Scientist: The target is a phosphoesterase from Eubacteriales, possibly just one domain of it.

Target sequence: MKILVVSDTHGYGEILEEIVKKENPIDVLIHCGDIEGQEDQIVSWAGCRTFMVSGNNDWGSDLPGQFFTSVGGCRIFATHGHRYQVYMGIDRLAAEAAKRGADICLFGHTHMPLIAEKNGVTVMNPGSLTYPRQEGRKPSYGIITGDKESGFSCEIRYVDKHSKT

Starting minibinder, 82 residues: MKKLTLKEALKELKKLMEELEDMDPEERQKIQREEFEKIAEQIKGLSKKEKKRVVWRMAMNPEDDEDFKEWVKEKFGIDLDQ

Here is the predicted structure of the unmutated complex.
Amino acid sequence: MKILVVSDTHGYGEILEEIVKKENPIDVLIHCGDIEGQEDQIVSWAGCRTFMVSGNNDWGSDLPGQFFTSVGGCRIFATHGHRYQVYMGIDRLAAEAAKRGADICLFGHTHMPLIAEKNGVTVMNPGSLTYPRQEGRKPSYGIITGDKESGFSCEIRYVDKHSKT
Amino acid sequence: MKKLTLKEALKELKKLMEELEDMDPEERQKIQREEFEKIAEQIKGLSKKEKKRVVWRMAMNPEDDEDFKEWVKEKFGIDLDQ
Repeated sequence: MKILVVSDTHGYGEILEEIVKKENPIDVLIHCGDIEGQEDQIVSWAGCRTFMVSGNNDWGSDLPGQFFTSVGGCRIFATHGHRYQVYMGIDRLAAEAAKRGADICLFGHTHMPLIAEKNGVTVMNPGSLTYPRQEGRKPSYGIITGDKESGFSCEIRYVDKHSKT
Repeated sequence: MKKLTLKEALKELKKLMEELEDMDPEERQKIQREEFEKIAEQIKGLSKKEKKRVVWRMAMNPEDDEDFKEWVKEKFGIDLDQ
């Protein structure tokens, strides 16, 4: 199983097409919110099963604010994070994910990549492909690999704008 | 029965998921199954691509993954494992 996780593209998600080509084959794409009108384009670029949640800038969309589902035996809780005060830390979000029995919790909103373990849940923010806020400001995305027997692995990968592969 | 466009079906699914969020899990599963059957009938006229979009939205529900996959395959001819 391989899942591509992205967030906070803010209407400028065109780089996602290149990322999908680089990372293929992927089984699922997950977008953690602040899509700002590019839902159809993201589905087209992904070319695979796609899950998306609404962010704080996606008001009026038909996207749900969160989801909890199983992919390849991995129980994933995903939300943009703005309703869980994620600028103050991940405690609320991790507690909710643990209550639901999630293996992995995905969020966005801060534009800062993060992988942390809390309450038995792996919590990941893929960062932003278009407006990174961490030091160095490299665009980033997340990758989930593995299966239920061997375990699931989360990784942050960075876009190198000087790479030609 | 009223036919739904893609946009209308996705809005109905958002509303449904929000209404079910706080229900007891057993009651939620029963109501969700009934409502998914209704939506499936209302979207029979949509293209296969549009039906996939609706099915993917339905798949955001955490209940009984194997039963759901089989229902989707039977109802729409879509294999969620592909």

Where does the binder sit?

Colleague: On a surface of strands and loops, where the target's hydrophobic F51, P64 and F67 lie near the charged D40, R49 and D62. The binder approaches mainly with its first and third helices. All structures and changes in binding here are predictions, not measurements.

Scientist: What happens with E21Y in the binder's first helix, plus N61Q in a loop?

Colleague: The variant comes out behind in the prediction. E21 hydrogen-bonds to the target's Q66, while N61 only grazes its F68 and T69. The variant has no reliable placement, so neither change can be singled out.

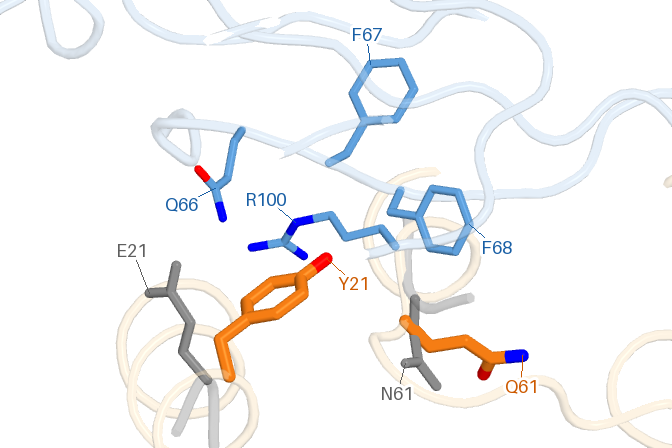
E21Y and N61Q overlaid on the earlier pose near Q66, F67, F68 and R100, with old side chains gray, new ones orange and target residues blue. Each close-up shows one of several predicted models, with close polar atoms joined by dashes; the description keeps to bonds found in a majority of the models.

Scientist: And A59R, in the third helix?

Colleague: Predicted affinity decreases sharply. A59 rests against the target's F51 and makes a backbone hydrogen bond to its T69. Arginine's long, charged side chain may be hard to accommodate here, but no trustworthy pose emerges to show that.

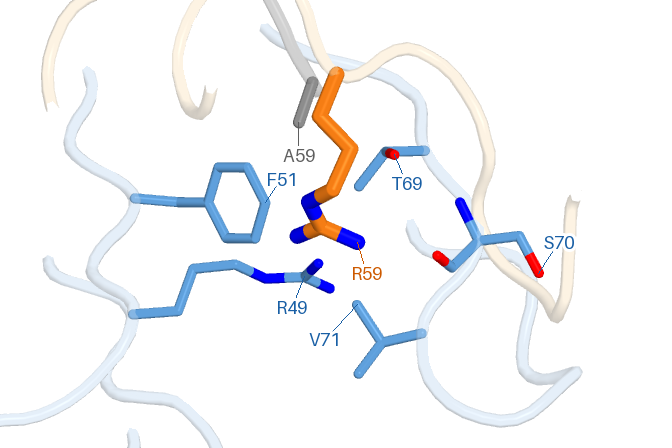
A59R overlaid on the earlier pose near the target's R49, F51 and T69.

Scientist: What about A59R together with M60A?

Colleague: This underperforms badly in silico, again without a dependable pose. M60 nestles against the target's F51, P64 and F67, which alanine would struggle to reach. Since A59R alone already does badly, the cost of M60A is unknown.

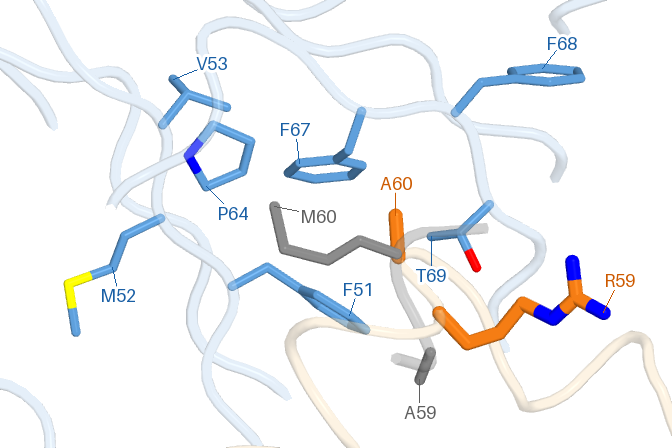
M60A and A59R overlaid on the earlier pose near the target's F51, P64 and F67.

Scientist: What does E21F do by itself?

Colleague: The modelled interface improves, making this the best design so far. Replacing glutamate's hydrogen bond to target Q66, the ring lies against the target's Q66, F67, F68, F77 and R100, and its backbone hydrogen-bonds to R100. Covering that aromatic patch probably explains the gain. The binder's D22 also forms a salt bridge with R100, although like charges draw close: binder D22 to target E96, and binder R28 to R100.

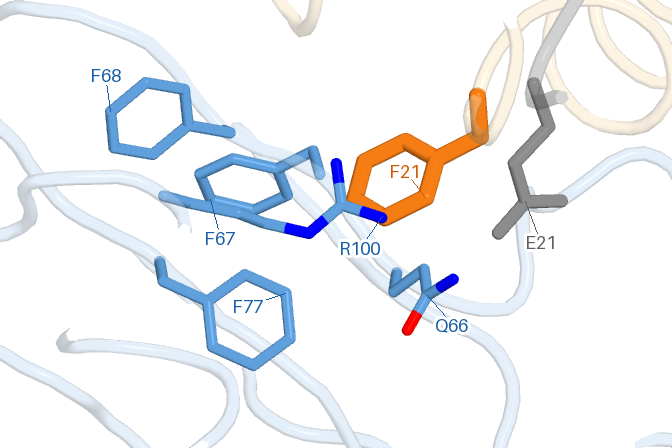
E21F beside the target's Q66, F67, F68, F77 and R100.

Scientist: Keeping F21, how do K11E in the first helix and M60V fare?

Colleague: They come out far behind in the prediction, with no convincing placement. K11 only skims the target's D62, whereas M60 fits against its F51, M52, P64 and F67 and shares a backbone hydrogen bond with its F68. Short, branched valine might underfill that space, or glutamate might repel D62.

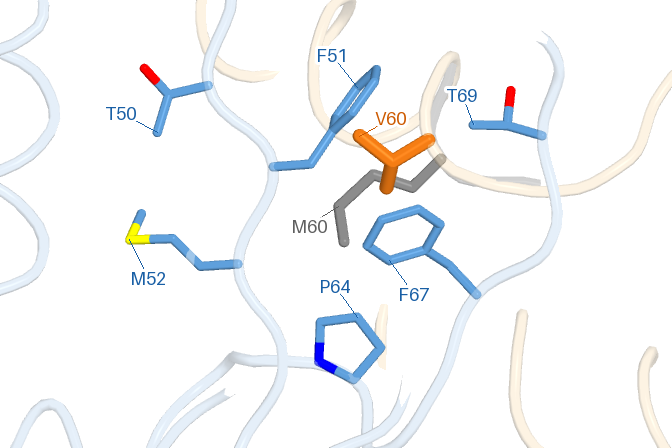
M60V overlaid on the earlier pose near the target's F51, M52, P64 and F67.

Scientist: What about A59H?

Colleague: Predicted affinity decreases steeply. Alanine's contacts with the target's F51 and T69 give way to an uncertain pose, so the contacts cannot explain why histidine does poorly in this design.

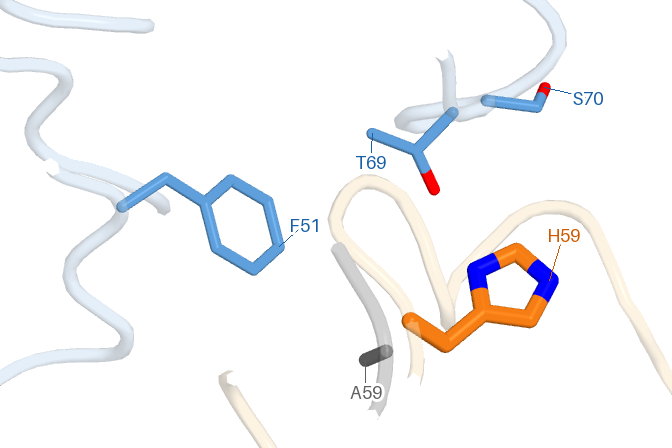
A59H overlaid on the earlier pose near the target's F51, T69 and S70.

Scientist: And A59F, with L80N in a late loop?

Colleague: The modelled interface deteriorates severely, and the binder's position becomes unreliable. Phenylalanine puts a large ring where alanine meets target F51, while asparagine replaces a leucine that only brushes target R49. Either could contribute.

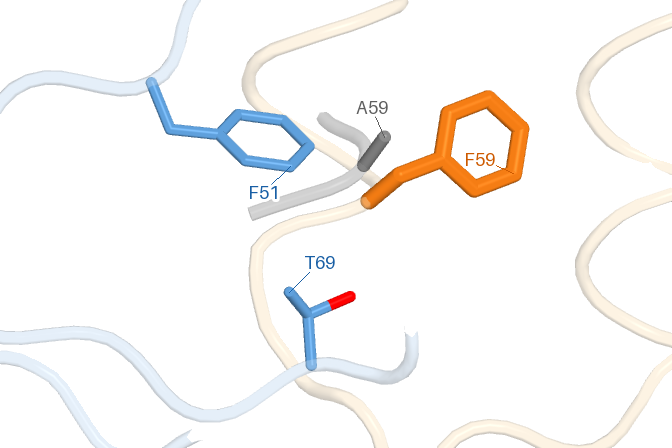
A59F overlaid on the earlier pose near the target's F51 and T69.

Scientist: Suppose F21Y is paired with the loop change P62E?

Colleague: Predicted affinity is about level, so neither is kept. Tyrosine retains contact with target Q66 and the backbone bond to R100, and hydrogen-bonds to the backbones of target G65 and Q66, but loses the aromatic packing. E62, like proline, hardly reaches the target, while binder D64 gains a hydrogen bond to the backbone of target G73. Gains and losses may cancel.

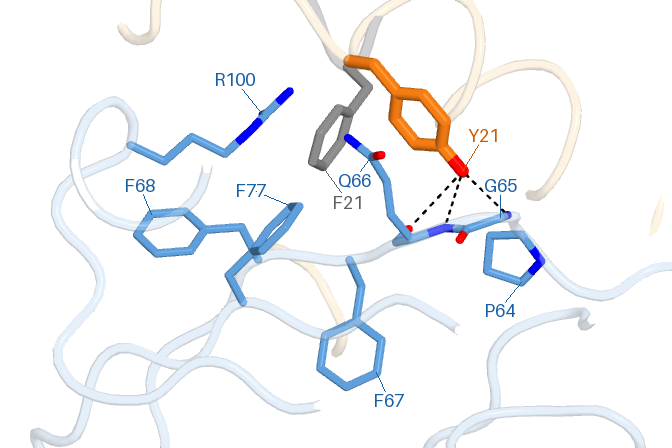
F21Y beside the target's G65, Q66, F67 and R100.

Scientist: What does L10P do in the first helix?

Colleague: It underperforms heavily in silico. L10 leans on the target's D62, and the variant has no credible pose. Proline lacks the backbone NH that a helix needs, so it may distort this one.

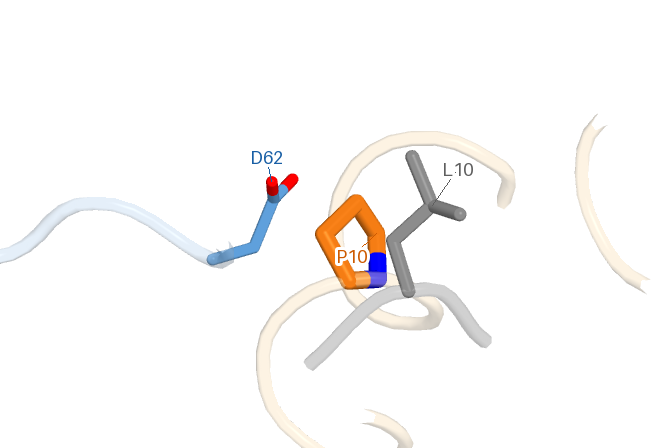
L10P overlaid on the earlier pose near the target's D62.

Scientist: And L10H with P62V?

Colleague: The pair comes out far ahead in the prediction and becomes the best design so far. H10 touches target D62 more lightly than leucine does. Where proline only grazes the target's F68 and T69, V62 makes backbone hydrogen bonds with its T69 and S70. Binder M17 gains packing against target F67, and binder D65 hydrogen-bonds to S70, though binder R57 loses contact with target L63 and P64. Replacing proline frees a backbone NH, which may help, but neither change is tested alone.

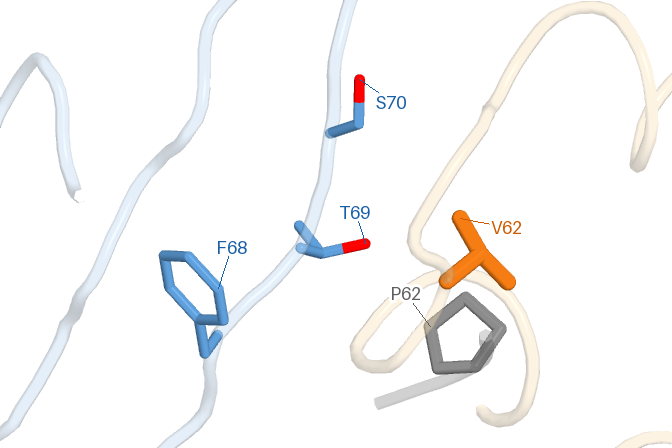
P62V beside the target's F68, T69 and S70.

Scientist: With those carried forward, what about N61D?

Colleague: Predicted affinity decreases greatly. N61 now hydrogen-bonds through its backbone to target T69, and with aspartate the pose is unresolved. The two side chains are similar in size, so the added charge is a plausible cause.

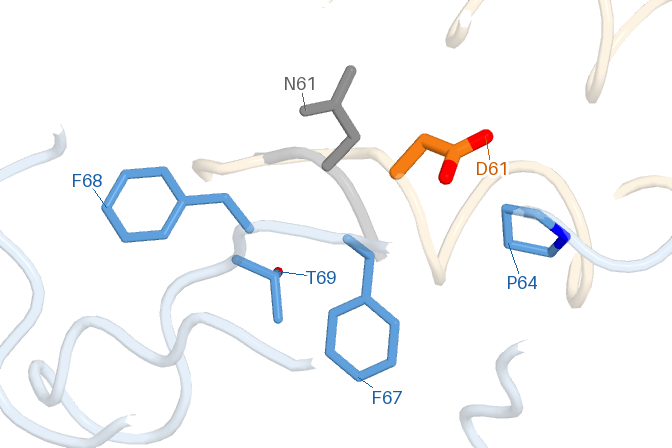
N61D near the target's F67, F68 and T69.

Scientist: How does M17P, in the first helix, compare?

Colleague: The modelled interface deteriorates drastically. M17 lies against the target's P64 and F67, while proline makes no lasting contact. Binder F21 also loses target F77, and both F21 and D22 lose their bonds to target R100. That suggests a disturbed helix as well as lost packing.

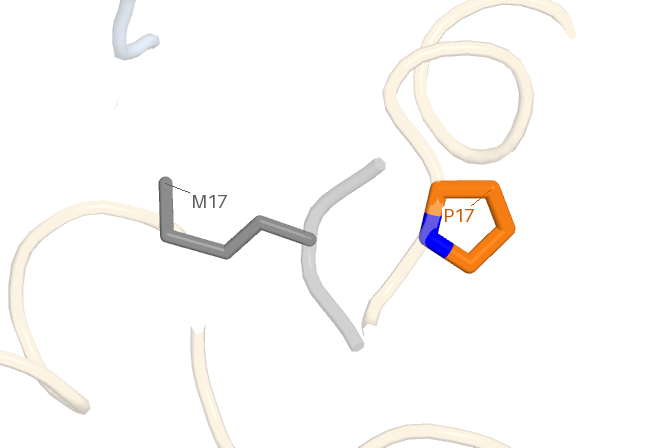
M17P with the old binder laid onto the new pose, and no target residue close enough to draw.

Scientist: What about R57H, in the third helix?

Colleague: It comes out far behind in the prediction. R57 forms a salt bridge with target D62 and hydrogen-bonds to its backbone. Histidine, shorter and mostly neutral, only skims D62 and L63, which likely explains the loss. Binder W56 gains contact with target T50, but binder D65 loses its bond to the backbone of target G73.

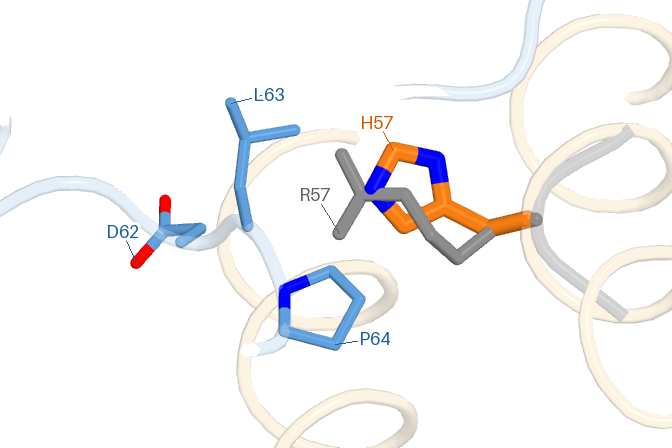
R57H beside the target's D62, L63 and P64.

Scientist: And E63R, in the loop after that helix?

Colleague: This underperforms by a wide margin in silico. Neither side chain has much direct contact, but binder D65 loses its hydrogen bonds to target S70 and G73. Reversing the charge may unsettle the loop that positions D65.

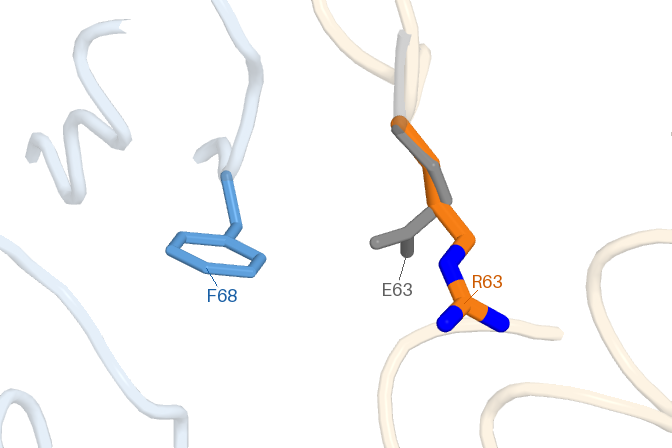
E63R near the target's F68.

Scientist: What does A59H do in the present design?

Colleague: Predicted affinity increases, giving a new best design so far. Histidine keeps alanine's contacts with target F51 and T69, lies against target R49, and hydrogen-bonds to R49 and the backbone of target S70. The same change did very badly before L10H and P62V, so those may steady the binder in a position that suits the ring.

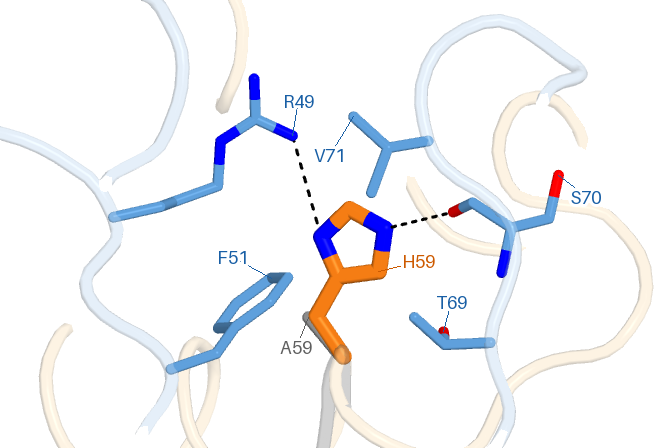
A59H beside the target's R49, F51, T69 and S70.

Scientist: And K11F on top of that?

Colleague: The modelled interface is essentially unchanged in quality, so lysine stays. Phenylalanine rests on target D62, which lysine scarcely reaches, but a nonpolar ring probably gains little against an acidic side chain.

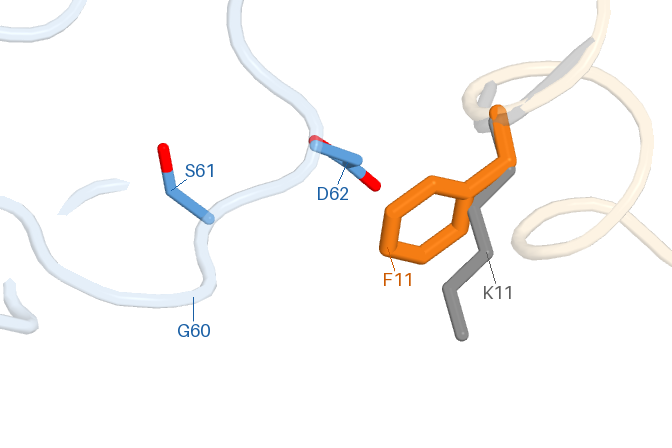
K11F beside the target's G60, S61 and D62.

Scientist: Which design is best overall?

Colleague: The one with L10H, E21F, A59H and P62V. It comes out far ahead of the start in the prediction, with a confidently modelled interface.

Final sequence: MKKLTLKEAHKELKKLMEELFDMDPEERQKIQREEFEKIAEQIKGLSKKEKKRVVWRMHMNVEDDEDFKEWVKEKFGIDLDQ

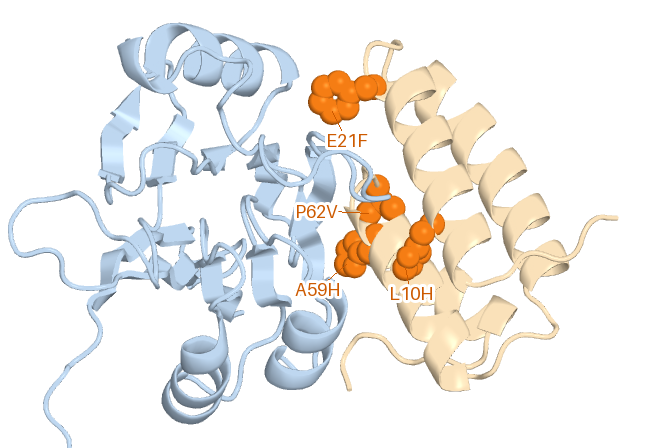
The final complex, target pale blue and binder pale orange, with side chains that differ from the start as orange spheres.

Scientist: So what does this target want from a binder?

Colleague: The predictions favor hydrophobic cover for the target's F51, P64, F67 and F77, supplied by the binder's M17, M60 and an aromatic ring at 21. They favor a long, positive side chain at binder position 57 to pair with target D62. Binder K14, R53 and W56 also meet the target's D62, D40 and R49 respectively, though none is varied.

Along the target's T69 to G73, they favor hydrogen bonds from the binder's V62 backbone and D65. Histidine at binder position 59 helps, but only in the design already carrying H10 and V62.

They disfavor prolines at binder positions 10 and 17, arginine at 59, and the charge changes N61D and E63R. Shortening M60 also looks risky, although that evidence comes only from paired changes.